Side-chain replacements in a minibinder against a deazaflavin-dependent oxidoreductase

The target, a nitroreductase family deazaflavin-dependent oxidoreductase from Micromonosporaceae, has the sequence: MTELPVDQREYNRKLIAEFRASGRRIEDRPLLLLTTAGRRSGQPRTTPMMYIRVDDGMYVIASNAGAVNDPDWFRNLVAEPAVTVEAEGEEYAAVARPVADEDRPVLWTRICERYPFFTEHQNGVERKIPVVELLRRG

The starting binder, a helical protein of 74 residues, has the sequence: MSEKEKKERFEKVNKIVYKFMKKVKKKLKKKGKLNEEFLDNLQFFLVYRFGENGKGTLEELKKELKKIYDFLVS

Here is the predicted structure of the unmutated complex.
């Protein structure tokens, strides 16, 4: 039996297509597409992810499901903070900014109150899970 | 629904989803199909829809989890 490729990759491709076909909005999902420049290839890498709004800020969480290492999209945006965001019916240029250490504790507490599983992810790793603000360019 | 009932449901949803995600991670890791970004998005979605947003019932959550499990491990 020919073994299929990673099913998760195909899942992401289908989700991206559905999101775009639906006008960059899926009613019951605070979903966005983040396009970063690949660190190694320079090629655009588009990743669907959930976001959280805290006050007027838009944030994505680099928990990588509690894995030991940061996700590739986070590593990409550290190397090149200029990103493209597709969210809430729009596509726009943005700057991805990891939240500074002095601002993170209050923000992290509020995030974990809404999504307690991030607490479990953080407890399972020594790295400080990054919180990334997506700042619309302009 | 009262504030106490909303909090109790939120806690139940988080526990149910947590146990589900552990089972799925173990299964996919054993099959060599683990993808952390996918699982992170899935966990986030389930907690958002059934827990934070309060949409759907616990019964609907359990049905959704069965569908997802069957899809992932088929």
């Amino acid at each position: 039996m020919t073994e299929l490729p990673v099913d998760q990759r195909e899942y992401n491709r289908k989700l991206i297509a559905e999101f775009r076909a639906s006008g960059r909005r899926i009613e019951d999902r605070p979903l966005l597409l983040l396009t970063t420049a690949g660190r190694r290839s320079g090629q655009p890498r588009t990743t669907p992810m959930m976001y959280i709004r805290v006050d007027d800020g838009m944030y994505v969480i680099a928990s990588n499901a509690g894995a030991v290492n940061d996700p590739d999209w986070f590593r990409n945006l550290v190397a090149e903070p200029a990103v493209t965001v597709e969210a809430e019916g729009e596509e726009y240029a943005a700057v991805a900014r990891p939240v500074a250490d002095e601002d993170r504790p209050v923000l992290w507490t509020r995030i974990c109150e809404r999504y307690p599983f991030f607490t479990e992810h953080q407890n399972g790793v020594e790295r400080k899970i990054p919180v990334v603000e997506l700042l619309r360019r302009g | 629904m009262s504030e106490k009932e909303k909090k109790e449901r939120f806690e139940k949803v988080n526990k149910i989803v947590y146990k589900f995600m552990k089972k799925v991670k173990k299964k996919l890791k054993k099959k060599g199909k683990l993808n952390e970004e996918f699982l992170d998005n899935l966990q986030f979605f389930l907690v958002y829809r059934f827990g934070e947003n309060g949409k759907g019932t616990l019964e609907e959550l359990k049905k959704e989890l069965k569908k997802i499990y069957d899809f992932l491990v088929s």

The site on the target includes the helical residues Q8 and Y11, the loop around R29, a strand bearing P48 and M50, the loop from S63 to A67, and the aromatic-rich stretch from R114 to H121. The binder's second helix makes most of the starting contacts, with its first helix alongside. No laboratory measurement is involved: every structure and every outcome is computed. Each trial modifies the running best, which is initially the starting binder, and replacements always refer to binder residues.

Trial 1 pairs L28→Q with E52→F, and binding is predicted to deteriorate. L28, in the first helix, only grazes the target's Q8, while E52, in a loop, forms a salt bridge with the target's R114 and a hydrogen bond with its Y115. Phenylalanine can make neither bond, but the variant cannot be placed reliably, and either replacement could be responsible.

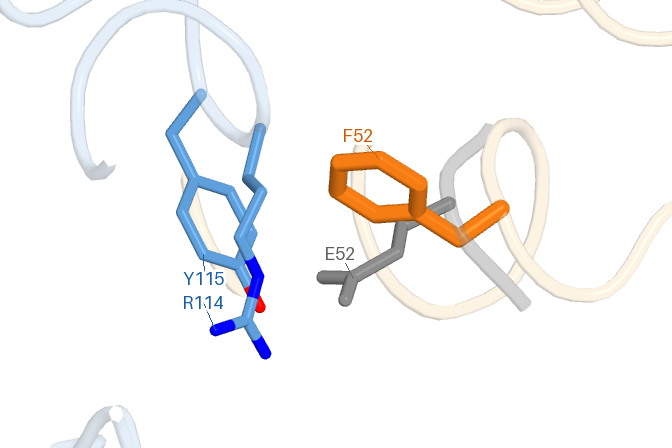
E52→F laid onto the earlier pose, with the old side chain in gray, the new one in orange and the target's R114 and Y115 in blue. Each close-up shows one of several predicted models, with close polar atoms joined by dashes; some don't hold up in repeat predictions, and the text doesn't count them.

For trial 2, E36→Y with F71→Y, the computed verdict is beneficial. In the second helix, Y36 keeps the glutamate's packing against the target's N64 and A67 but not A65. In the third, F71 has no stable contact, whereas Y71 lies against the target's L4, P5 and V6 and hydrogen-bonds to the V6 backbone. A ring with a hydroxyl suits nonpolar side chains beside exposed backbone, though the two replacements are not separated. Both are carried forward.

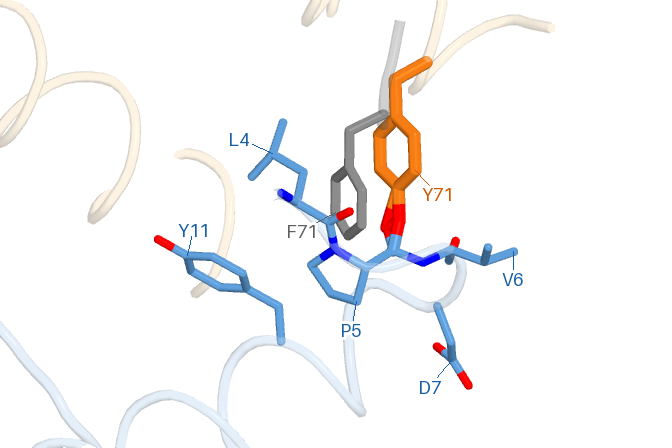
F71→Y beside the target's L4, P5, V6, D7 and Y11.

Carrying N14→Q, the binder of trial 3 is improved in predicted binding. N14, in the first helix, rests on the target's P116; Q14 instead hydrogen-bonds to the backbone of R114 and packs against Y115 and F117. The extra methylene probably brings the amide within reach of that backbone. The binder's F10 and Y48 also gain contact with Y115, while its D40 loses a bond to the target's S63. Q14 joins the running best.

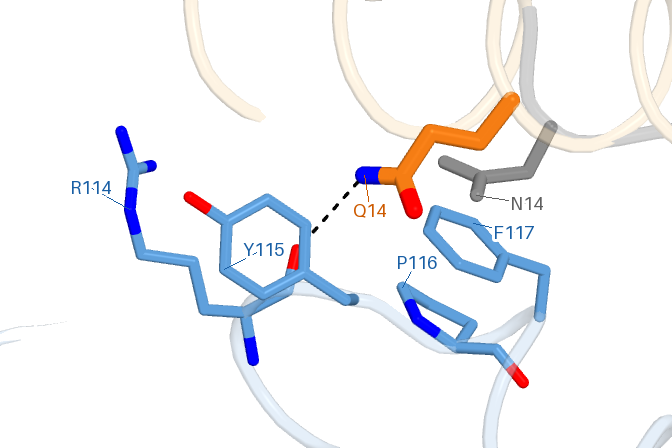
N14→Q with the target's R114, Y115, P116 and F117.

Applied together in trial 4, Q14→E, L39→K, Q43→M and F45→Y strongly disfavor predicted binding, and no dependable pose emerges. Beforehand, in the second helix, L39 brushes the target's A65, Q43 meets its F117 and F45 meets its R29. Glutamate at 14 cannot donate a hydrogen bond to the target's backbone as glutamine can, one possible cause among several.

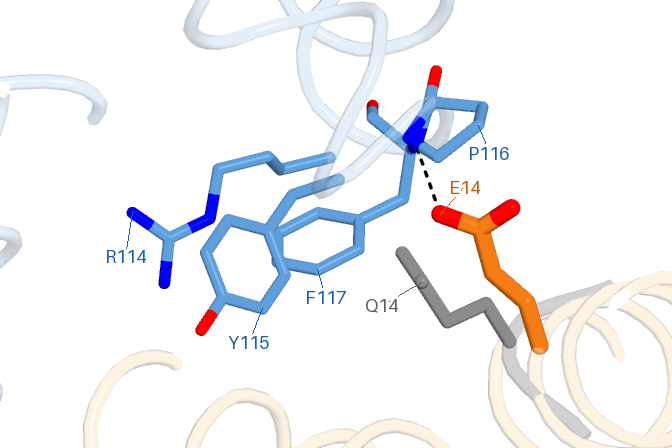
Q14→E near the target's R114, Y115, P116 and F117.

In trial 5, the variant with E11→D, F38→Y, F45→K and E52→M is greatly impaired in predicted binding. E11 hardly reaches the target's E113, but F38 packs against its Y11, and F45 and E52 engage its R29 and R114. Lysine at 45 might repel R29, and methionine at 52 cannot form a salt bridge. Without a reliable pose, these explanations remain conjecture.

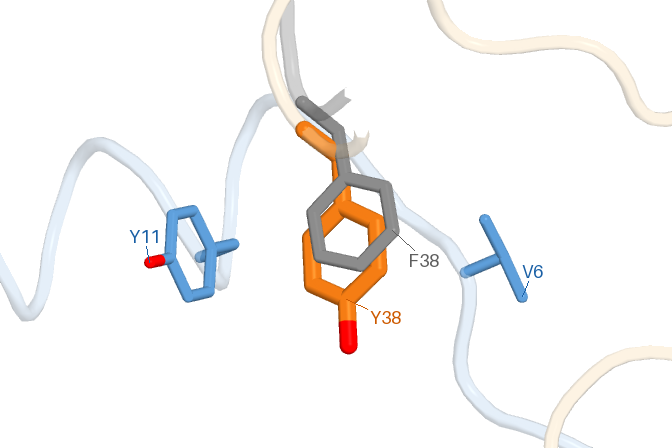
F38→Y laid onto the earlier pose, beside the target's V6 and Y11.

Trial 6 combines K25→M, E37→D, F38→N and Y48→M, and predicted binding deteriorates sharply. The original residues touch the target at the A65 backbone, T47, Y11 and the R29, P30 and Y115 patch, respectively. Removing two aromatic rings from the second helix plausibly costs much packing, although the new pose is too uncertain to show it.

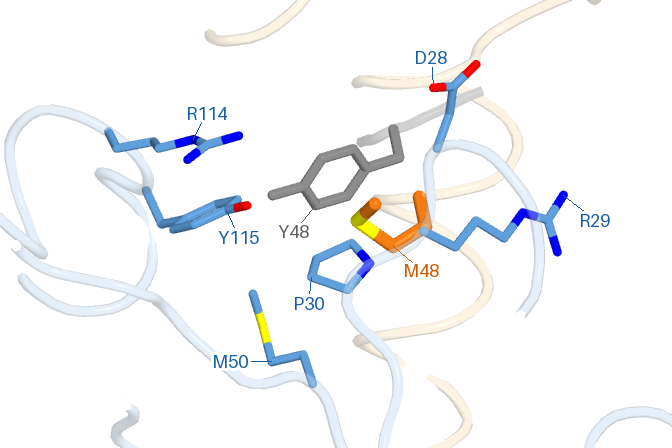
Y48→M among the target's D28, R29, P30, M50, R114 and Y115.

The computed verdict on trial 7, K25→L, is inconsequential. Leucine gives up this first-helix lysine's hydrogen bond to the target's A65 backbone and makes only glancing contact. The salt bridge from the binder's E52 to the target's R114 also disappears, which suggests that neither bond is essential. The running best keeps K25.

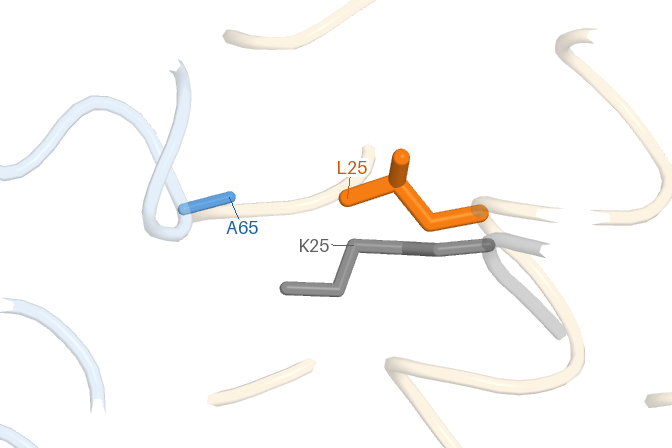
K25→L next to the target's A65.

With F44→Y and Y48→E, the binder of trial 8 is impaired in predicted binding. F44, in the second helix, packs against the target's M50, F117 and F118, of which Y44 retains only M50. E48 preserves a hydrogen bond to the target's Y115 but loses the ring's packing on R29, P30 and Y115. Reduced packing is a likely cause, though it cannot be assigned to one replacement.

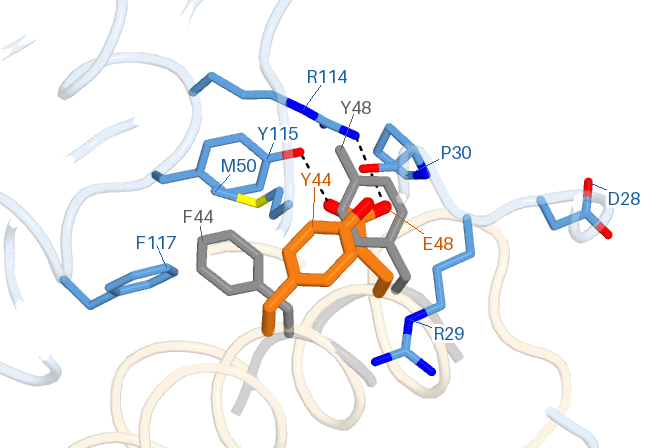
F44→Y and Y48→E with the target's D28, R29, P30, M50, R114, Y115 and F117.

Applied in trial 9, F44→W and V47→P strongly disfavor predicted binding. Tryptophan keeps the phenylalanine's partners and adds the target's I52 and Y115, so broader contact does not ensure a better design. Proline loses the valine's light touch on the target's F117 and, lacking a backbone NH, may distort the second helix. The binder's N41 also loses its bond to the target's P48 backbone.

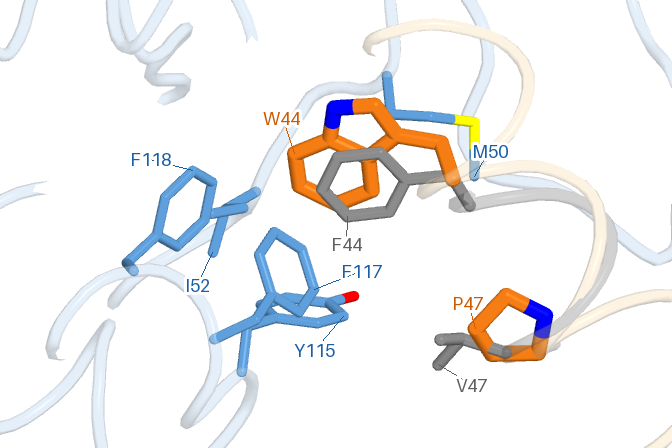
F44→W and V47→P with the target's M50, I52, Y115, F117 and F118.

In trial 10, the R49→S variant is essentially unchanged in predicted binding. Neither side chain at this second-helix position makes lasting contact with the target, which probably explains the tolerance. The running best stays as it is.

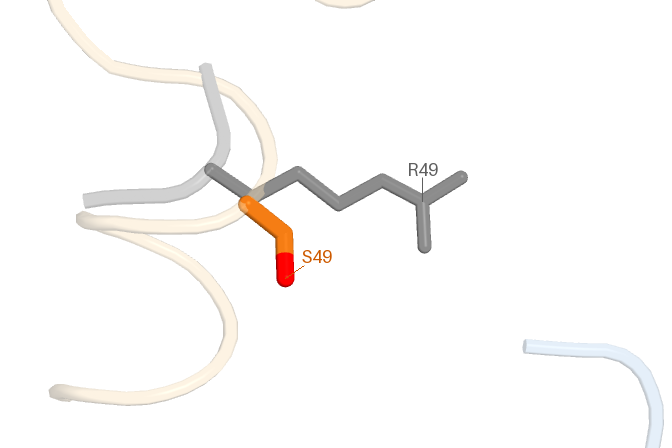
R49→S, with no target residue close enough to be drawn.

Trial 11 makes N41→D, and binding is predicted to deteriorate. From the second helix, N41 hydrogen-bonds to the target's N12 and the backbone of its P48; D41 loses both bonds and merely packs against Y11. The binder's Y48 also loses contact with the target's Y115. Since the two side chains are nearly identical in shape, the cost probably comes from exchanging a hydrogen-bond donor for a negative charge.

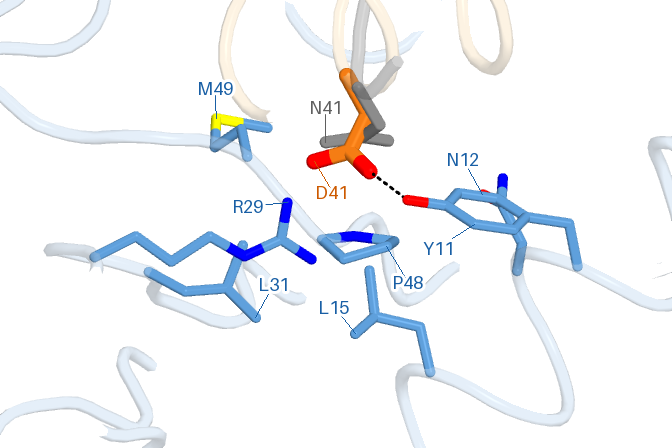
N41→D among the target's Y11, N12, L15, R29, L31, P48 and M49.

For trial 12, comprising D40→E, F44→Y, F45→E and R49→S, the computed verdict is beneficial. The longer E40 keeps the bond to the target's A65 backbone and adds bonds to S63 and the N64 backbone. Where F45 simply leans on the target's R29, E45 forms a salt bridge with it, hydrogen-bonds to T2 and Y11, and packs against M1 and T2. An acid suits this cluster of donors. S49 just brushes M1, and the binder's Y48 shifts from the target's Y115 to bond with E27 and D28. Y44 here retains all the phenylalanine's partners, so its reduced packing in trial 8 seems to depend on context. All four replacements are carried forward, with the credit unresolved.

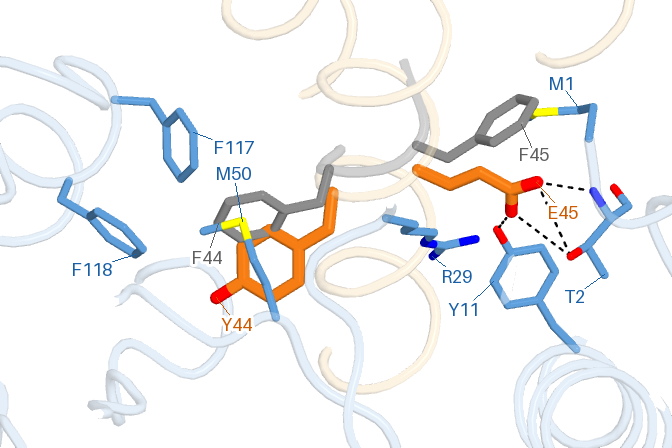
F44→Y and F45→E with the target's M1, T2, Y11, R29, M50, F117 and F118.

Carrying E45→N and E64→D, the binder of trial 13 is impaired in predicted binding. The shorter, neutral N45 still hydrogen-bonds to the target's R29 but loses the salt bridge and the contacts with M1, T2 and Y11. D64, in the third helix, gives up only a faint contact with the target's M1, making position 45 the likelier cause.

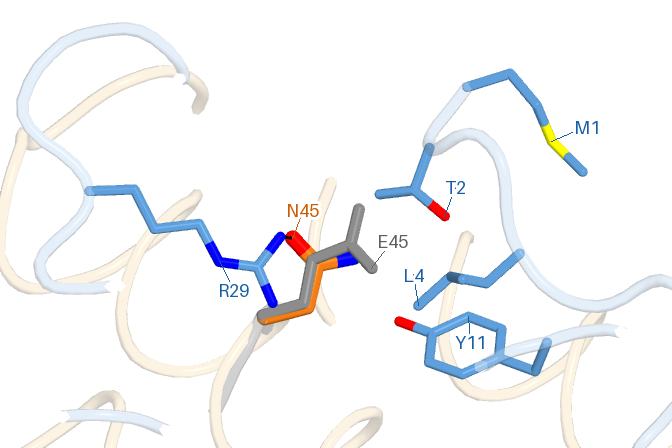
E45→N with the target's M1, T2, L4, Y11 and R29.

Applied in trial 14, N35→D, Y36→E, Y44→F and Y71→E strongly disfavor predicted binding. The first three keep their target partners: Q8 for position 35, N64 and A67 for 36, and M50, F117 and F118 for 44. E71 retains only packing on the target's V6, losing L4, P5 and the backbone hydrogen bonds. This points to the loss of Y71, although the added negative charge could also contribute.

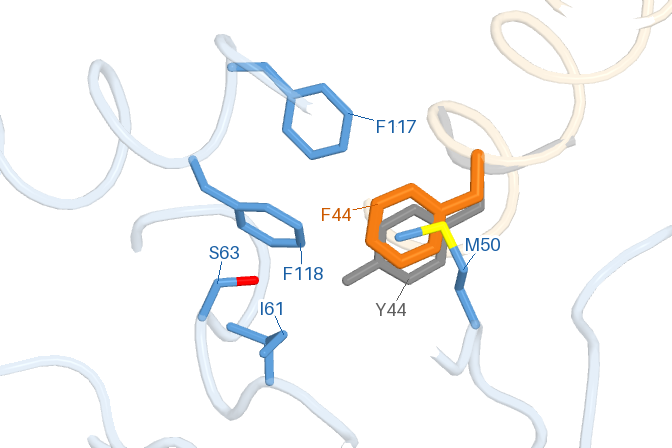
Y44→F with the target's M50, I61, S63, F117 and F118.

In trial 15, the E45→H variant is greatly impaired in predicted binding. Histidine touches only the target's M1, abandoning the salt bridge to R29 and the bonds to T2 and Y11. The binder's Y48 also returns to the target's Y115. This lone replacement isolates position 45 and supports the inference that a carboxylate is well matched to it.

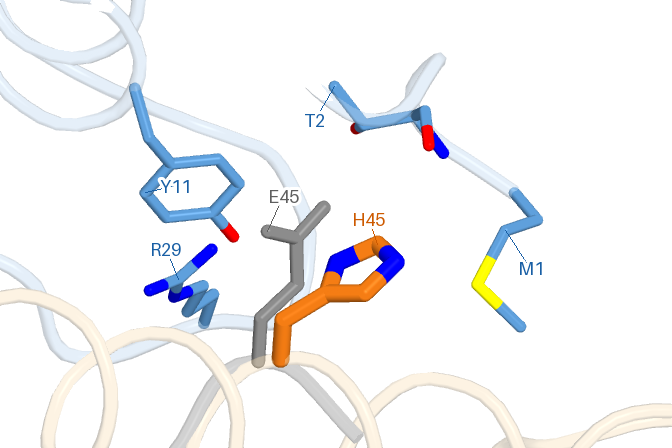
E45→H with the target's M1, T2, Y11 and R29.

Trial 16 combines Q14→G, K33→W, E45→G and E64→V, and predicted binding deteriorates sharply. G14 loses the contacts with the target's R114, Y115 and F117, and G45 scarcely reaches R29. In the loop, W33 preserves a bond to the target's Q8 made through the binder's backbone, while V64 swaps a faint contact with M1 for one with L4. The glycines probably account for most of the loss, since they remove interacting side chains and tend to destabilize helices.

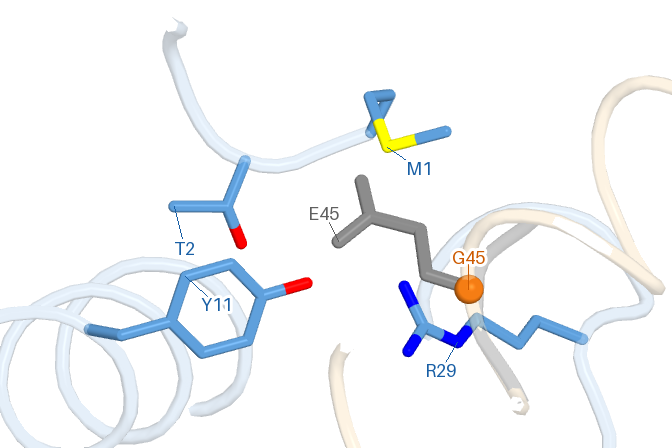
E45→G with the target's M1, T2, Y11 and R29.

For trial 17, Y18→F with N41→R, the computed verdict is strongly detrimental. F18, in the first helix, packs against the target's E120 just as tyrosine does. R41 keeps the bond to the target's P48 backbone but loses N12 and L15, and the binder's E40 and Y44 lose some contacts too. Arginine may be too large here, though it is not tested alone.

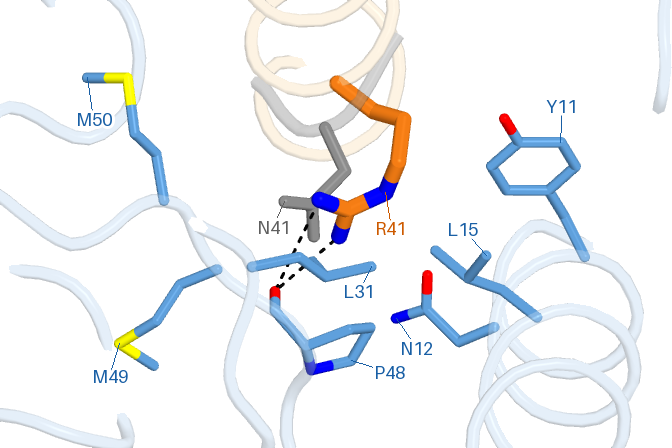
N41→R among the target's Y11, N12, L15, L31, P48, M49 and M50.

The overall best is the design from trial 12, which carries N14→Q, E36→Y, D40→E, F44→Y, F45→E, R49→S and F71→Y. It is predicted to bind far better than the starting binder, and its interface is modelled with confidence.

Its sequence is: MSEKEKKERFEKVQKIVYKFMKKVKKKLKKKGKLNYEFLENLQYELVYSFGENGKGTLEELKKELKKIYDYLVS

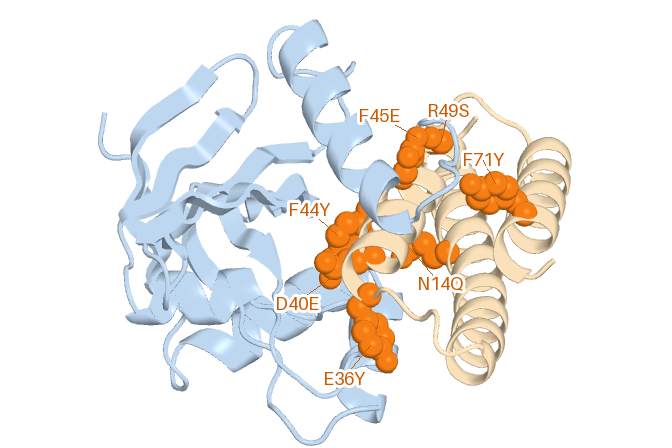
The final complex, with the target in pale blue, the binder in pale orange and the side chains that differ from the start as orange spheres.

The predictions favor an interface carried by the binder's second helix and supported by the other two. Single replacements give the clearest evidence: glutamine at 14 to reach the target's R114 backbone, asparagine at 41 to bond with its N12 and P48, and glutamate at 45 to meet its R29, T2 and Y11. Combined replacements suggest, less firmly, glutamate at 40 for the target's S63 loop, phenylalanine or tyrosine at 44 against its M50, F117 and F118, tyrosine at 48 beside its E27 to P30 loop, and tyrosine at 71 along its L4 to V6. Positions 25 and 49 tolerate the single replacements tried. The predictions argue against charged side chains at 41, loss of the acid at 45, removal of the aromatic rings at 38, 48 or 71, and glycine or proline within the contacting helices.